# Editing a nanobody against an ABM domain-containing protein

The starting design was a nanobody (VHH) of 120 residues, modelled on its target, an ABM domain-containing protein. All structures and binding effects described here were computed, and none was measured.

Target sequence: MAKTSVTYVVSFEIRPGQEARFRAALDPVLDAMRDEDSFVSSALGRDAANENRFLLHETWSDEDDVTNVQLKRPYRDAMNAALDEILARPREVTVWRPLRSDG

Starting design: EVQLVESGGGLVQAGGSLRLSCAASGFTSSKYVTYWYRQAPGKEREWVAAILSNGRTYYADSVKGRFTISRDNSKNTVYLQMNSLKPEDTAVYYCNVVEFPNKSRIDNYWGQGTQVTVSS

Predicted starting complex, target first:
Amino acid sequence: MAKTSVTYVVSFEIRPGQEARFRAALDPVLDAMRDEDSFVSSALGRDAANENRFLLHETWSDEDDVTNVQLKRPYRDAMNAALDEILARPREVTVWRPLRSDG
Amino acid sequence: EVQLVESGGGLVQAGGSLRLSCAASGFTSSKYVTYWYRQAPGKEREWVAAILSNGRTYYADSVKGRFTISRDNSKNTVYLQMNSLKPEDTAVYYCNVVEFPNKSRIDNYWGQGTQVTVSS
């Protein structure tokens, strides 16, 4: 099938005091993702009004690759286990078609 | 297969210092993350510190400013320098290593632990 680009917007709310652990769990995965063939970009931000909220914007050139391969990468397992302890509630994910990116 | 050996634990008076080591062998990649955890009797295992493959470090609030994590790549060894030790730091300390980017399977390894006892 033809490849379809996709952007995921992921919202995290962490328990108070957990930012260092959150970054320690997430950053290695973000680093590894950069080497994947379908990876395009990522950006992580902290909510300016709420120090315990974070947004990850990530874009991939192949949505099927994300669903069938990327989400199953073993290097995500340690992060996912840590997040079960860190998150105040399950992460929220919305799915977007990328239209324009400047940078 | 990765094997981890922690060392450097012992008995120390409050205010003292210890340096823990986590020596690793069998890595298939030079890119790995090392975490330190600790567990006191009857308590849940607590995350303490991390050093990422690019050298970036993170610390739990309870140890920030007192503990320093570092890596010697020539020896495949990660250190946890623990200064200004408190009785509350008494625990078995474990190193945990995750290899990245191992795309074929996860390698999440734990050492057997080293006891740290801080007397008042």

Residues are numbered sequentially along each chain, without an antibody numbering scheme.

The binder sat across two helical stretches of the target. On the first, binder Trp47, a framework residue, lay against target Ala20 and Arg21. In CDR1, Val33 met target Pro28 and Tyr35 met target Ala24. In CDR2, Leu52 also touched Pro28, Tyr58 spanned the target surface from Ala20 to Asp27, and Arg56 stood near the like-charged target Arg23.

CDR3 reached the second stretch, placing Val98 on target Ala78 and Ile106 on target Pro74, while Phe100 bridged target Pro28 and Tyr75. Binder Lys103 lay along the target loop residues Glu36 and Arg73, forming a salt bridge with the glutamate.

## Trial 1: V98L

Binder Val98, in CDR3, rested on target Ala78. Lengthening it to leucine made no appreciable difference to predicted complex formation. Leu98 still met Ala78, although binder Phe100 lost touch with target Pro28. The position seemed to have room for another carbon but no use for it. Val98 was kept.

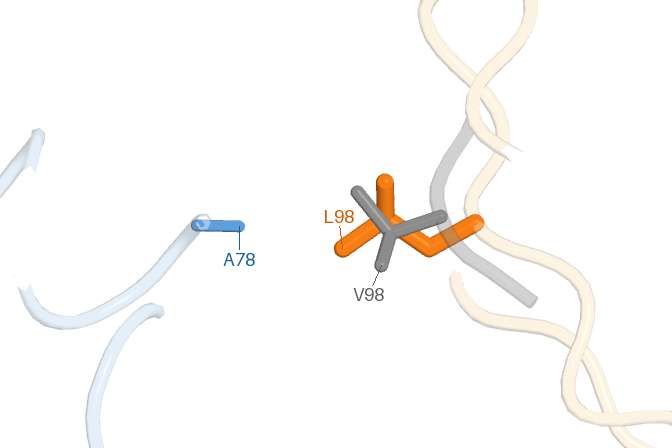
V98L beside target Ala78, with the old side chain in gray, the new one in orange and the target in blue. Here and below, any dashes link polar atoms that lie close in one sampled model; the text goes by what most predictions agree on, which may be fewer bonds.

## Trial 2: Y32I

Binder Tyr32, in CDR1, had no lasting contact with the target. The binder bearing Y32I was predicted to perform like the best design so far. Ile32 was equally uninvolved, and binder Lys103 no longer sat close to the positive charge of target Arg73. The aromatic ring was apparently dispensable, but the edit offered no gain and was set aside.

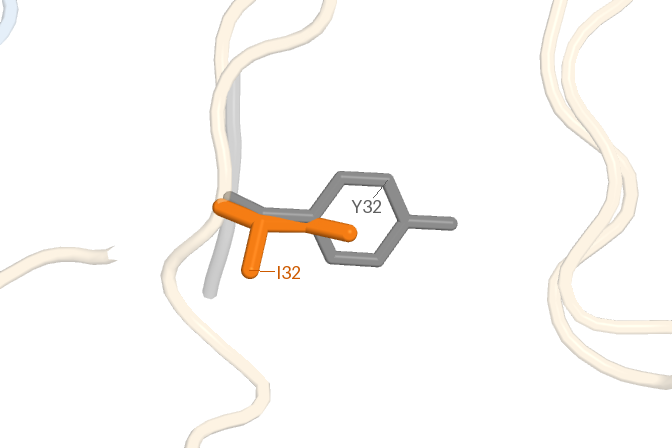
Y32I, with no target residue near enough to be drawn.

## Trial 3: V33L

Binder Val33, in CDR1, pressed against the ring of target Pro28. Relative to the best design so far, V33L was predicted to bind far worse. Leu33 still touched Pro28, while binder Phe100 ceased to. That same contact had gone in trial 1 without a penalty, so it hardly explains the drop. More plausibly, the longer leucine fitted poorly in a space suited to compact valine. Val33 stayed.

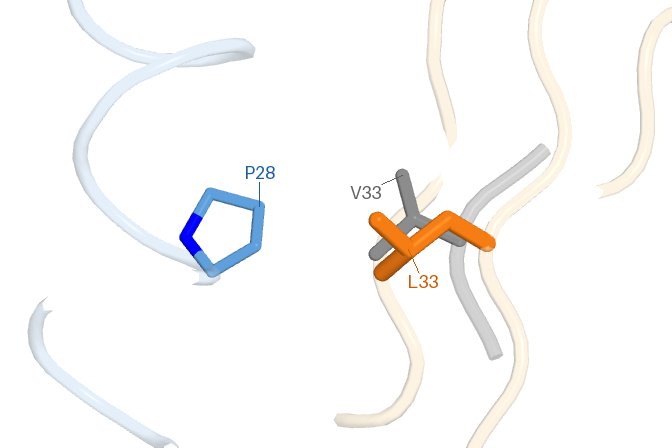
V33L next to target Pro28.

## Trial 4: L52D

Binder Leu52, in CDR2, also lay against target Pro28. For the L52D variant, modelled binding deteriorated sharply. Asp52 gave up the proline contact and brought a negative charge near target Asp31. Binder Tyr58 also left target Ala20, and binder Arg56 was no longer near target Arg23. Trading nonpolar contact for repulsion on an acidic part of the helix was the likely cause. The edit was dropped.

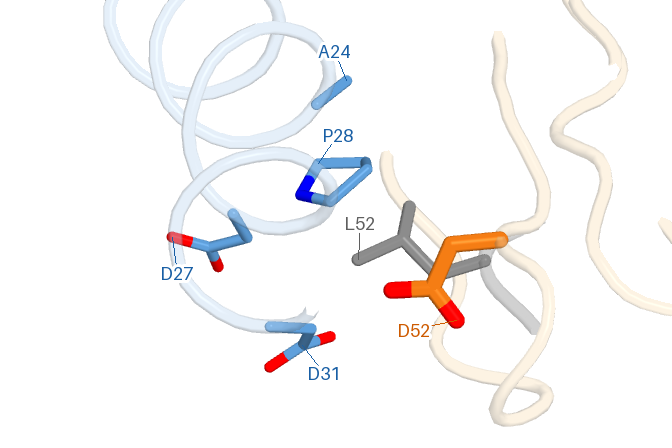
L52D among target Ala24, Asp27, Pro28 and Asp31.

## Trial 5: N108V

Binder Asn108, in CDR3, only grazed target Ala78. The computed consequence of N108V for complex formation was a large loss. Val108 made no persistent target contact, but losing so faint a touch does not account for the result. Asparagine may have supported the shape of CDR3 in a way that branched valine could not. Asn108 was retained.

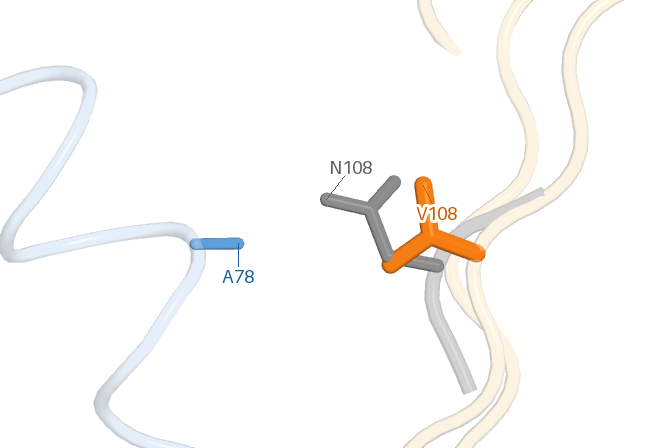
N108V near target Ala78.

## Trial 6: Y35F and N102A

Binder Tyr35, in CDR1, lay on target Ala24 and hydrogen-bonded to its backbone, while Asn102, in CDR3, brushed target Tyr75. The binder bearing Y35F and N102A underperformed the best design so far in the predictions. Phe35 still met Ala24 but had no hydroxyl for the hydrogen bond. Ala102 made no regular contact, and binder Lys103 came off target Arg73. The missing hydrogen bond is a reasonable suspect, though the paired edits cannot be separated. Neither was carried forward.

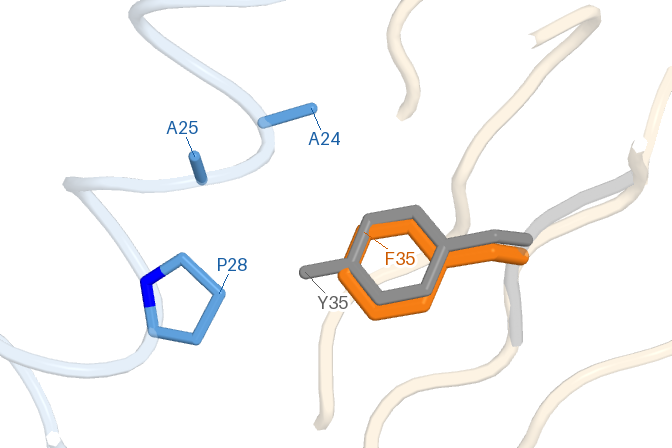
Y35F with target Ala24, Ala25 and Pro28.

## Trial 7: F100L and I106V

In the binder's CDR3, Phe100 touched target Pro28 and Tyr75, and Ile106 touched target Pro74. With F100L and I106V together, expected binding was about the same as for the best design so far. Leu100 reached only Tyr75, whereas Val106 met both Pro74 and Tyr75. Both smaller side chains may have been tolerated, or a loss at one may have offset a gain at the other. The starting design remained the best so far.

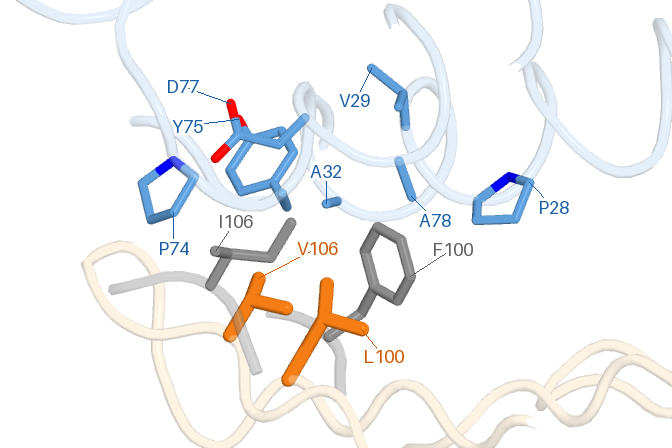
F100L and I106V with surrounding target residues, including Pro28, Pro74 and Tyr75.

## Trial 8: Y58N

Binder Tyr58, in CDR2, covered target Ala20, Arg23 and Ala24 and hydrogen-bonded to target Asp27. For the Y58N variant, predicted binding fell steeply. The complex could not be modelled reliably, leaving no new contacts to read. Asparagine can form hydrogen bonds, but it was probably too short to reach Asp27 and too small to cover the helix. Tyr58 stayed.

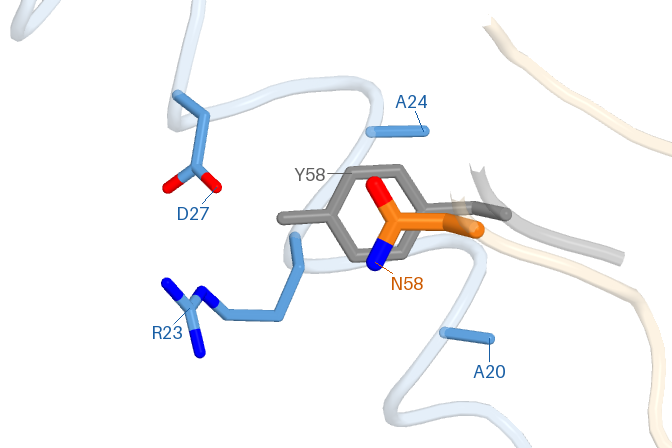
Y58N alongside target Ala20, Arg23, Ala24 and Asp27.

## Trial 9: Y58W

The same binder tyrosine, with its ring on the helix and its hydrogen bond to target Asp27, was next changed to tryptophan. The predicted effect on complex formation was a large loss, and again no trustworthy placement emerged. Tryptophan is aromatic but bulkier, and its hydrogen-bond donor sits elsewhere. Together with trial 8, this suggested that the site needed both the shape and the hydroxyl of tyrosine, which was kept.

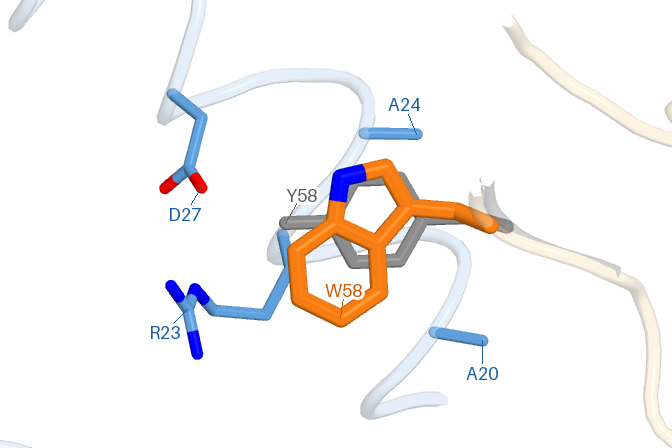
Y58W alongside target Ala20, Arg23, Ala24 and Asp27.

## Trial 10: F100A

Binder Phe100, lying between target Pro28 and Tyr75, was cut back to alanine. In the model, this binder underperformed the best design so far. Ala100 lost Pro28 and only just reached Tyr75. A methyl group probably left too much of the space between the helices empty, and the edit was discarded.

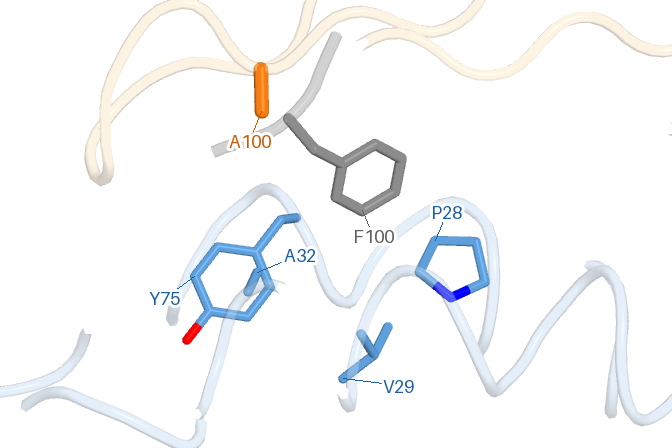
F100A with target Pro28, Val29, Ala32 and Tyr75.

## Trial 11: S104E and I106V

In the binder's CDR3, Ser104 skimmed target Pro74 and Ile106 rested against it. Relative to the best design so far, the variant with S104E and I106V was predicted to bind better. Glu104 lightly touched target Arg73 and Pro74, Val106 met Pro74 and Tyr75, and binder Phe100 lost its contact with target Pro28.

A negative charge near Arg73 may have helped, although no salt bridge appeared, and valine may have fitted the helix more neatly. Neither edit was tried alone, so the credit is shared. Both were carried forward.

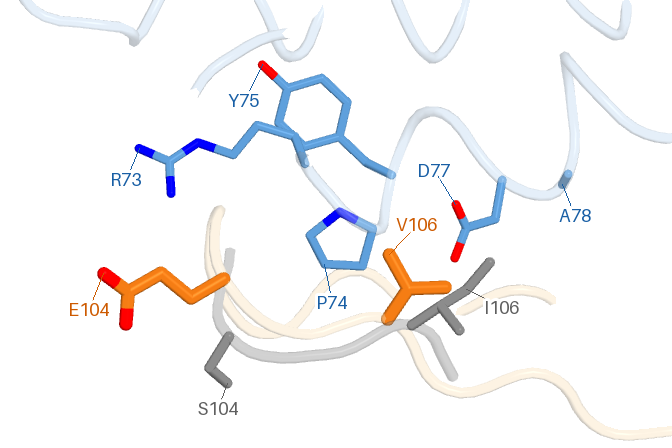
S104E and I106V beside target Arg73, Pro74, Tyr75, Asp77 and Ala78.

## Trial 12: E104R

The newly placed binder Glu104 made glancing contact with target Arg73 and Pro74. For the E104R variant, computed binding deteriorated greatly. Arg104 set a positive charge close to Arg73, and a hydrogen bond gained between binder Lys103 and the backbone of target Asp35 did not compensate. Repulsion was the likely reason, consistent with neutral serine and acidic glutamate both being accommodated here. Glu104 remained.

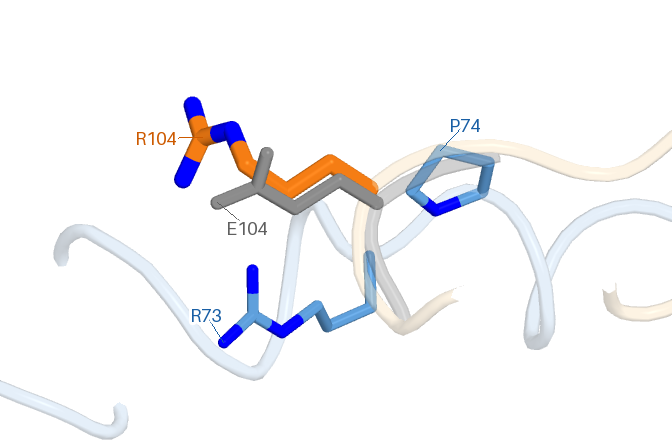
E104R near target Arg73 and Pro74.

## Trial 13: P101I

Binder Pro101, in CDR3, had no consistent contact with the target. The modelled consequence of P101I for complex formation was a gain. Ile101 did not engage the target either, and binder Trp47 lost a contact it had by then with target Ala24, so the contacts do not explain the improvement. Removing proline's backbone constraint may have let the loop settle more favorably. P101I joined the best design so far.

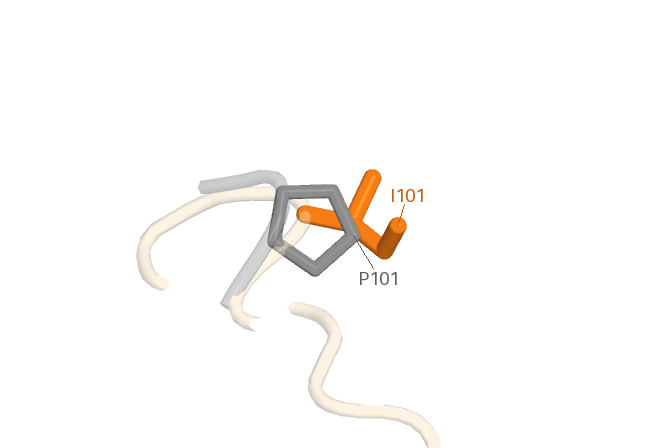
P101I, with no target residue within drawing range.

## Trial 14: K103Y

Binder Lys103, in CDR3, now lay along target Glu36 and Arg73 and hydrogen-bonded to the backbone of target Asp35. The binder bearing K103Y was predicted to perform like the best design so far. Tyr103 preserved these interactions and also leaned against Asp35, while binder Trp47 regained target Ala24. A positive charge thus seemed unnecessary here, and the extra contact brought no evident benefit. Lys103 was kept.

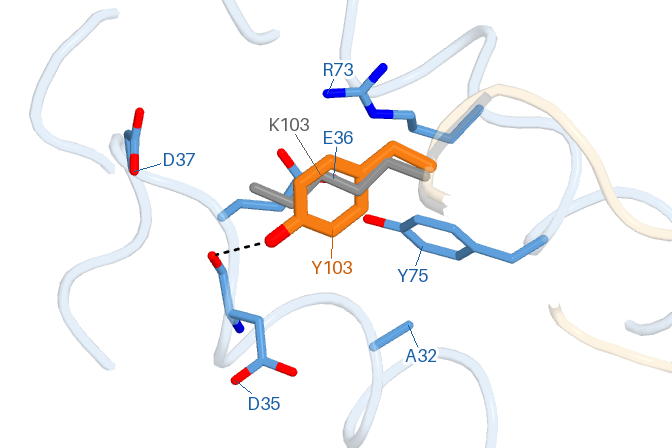
K103Y with nearby target residues, including Asp35, Glu36 and Arg73.

## Trial 15: Y35R

Binder Tyr35 still rested on target Ala24 and hydrogen-bonded to its backbone. Relative to the best design so far, Y35R was expected to bind far worse, and the prediction did not settle on a dependable complex. Arginine can donate hydrogen bonds, but a flexible, charged side chain was probably a poor substitute for a ring against this nonpolar spot. Tyr35 stayed.

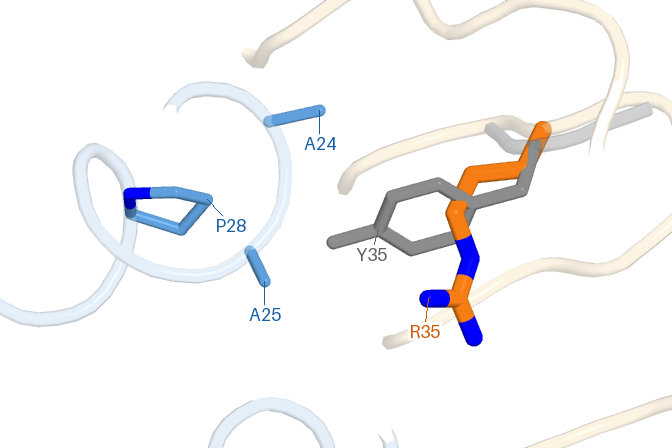
Y35R laid onto the earlier design's pose, with target Ala24, Ala25 and Pro28.

## Trial 16: F100H

In the best design so far, binder Phe100 once more touched both target Pro28 and Tyr75. For the F100H variant, predicted binding improved. His100 touched the same residues only lightly, so closer contact does not explain the gain. A smaller, more polar ring may have suited the space while still filling more of it than alanine had. The edit was kept.

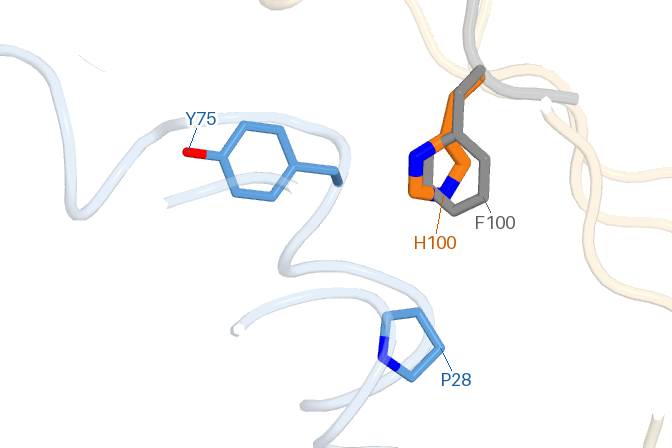
F100H with target Pro28 and Tyr75.

## The final design

The best design overall carried F100H, P101I, S104E and I106V, all in CDR3. It was predicted to bind far better than the starting design, with a confidently modelled interface. Binder Lys31, though never edited, now formed a salt bridge with target Asp35, and binder Leu52 reached target Asp27 as well as Pro28.

Final design: EVQLVESGGGLVQAGGSLRLSCAASGFTSSKYVTYWYRQAPGKEREWVAAILSNGRTYYADSVKGRFTISRDNSKNTVYLQMNSLKPEDTAVYYCNVVEHINKERVDNYWGQGTQVTVSS

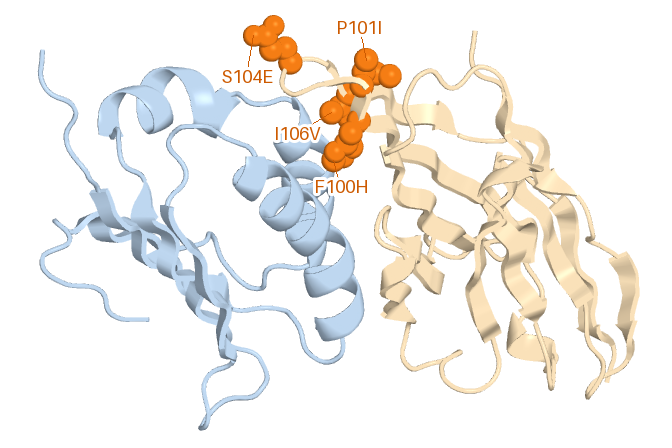
The whole final complex, with the target in pale blue, the binder in pale orange and the side chains that differ from the start as orange spheres.

## What this target wants from a binder

The predictions favor a closely fitted surface against the target helix from Ala20 to Pro28. That means tyrosine at binder position 58, covering the helix and hydrogen-bonding to target Asp27, and tyrosine at 35, reaching the backbone of target Ala24. Target Pro28 is best met by compact valine at 33 and nonpolar leucine at 52. Binder Trp47 also carries this face, though it was never varied.

In CDR3, the predictions favor histidine at 100, isoleucine over proline at 101, and glutamate at 104 paired with valine at 106, facing target Arg73, Pro74 and Tyr75. Binder positions 32, 98 and 103 tolerated the substitutions tried.

The predictions argue against like charges, whether an acid at binder position 52 near target Asp31 or a base at 104 near target Arg73. They also disfavor lengthening Val33, shrinking position 100 to alanine, and replacing Tyr35 or Tyr58. Even a residue on the fringe of the interface calls for care, since replacing binder Asn108 with valine carried a large predicted cost.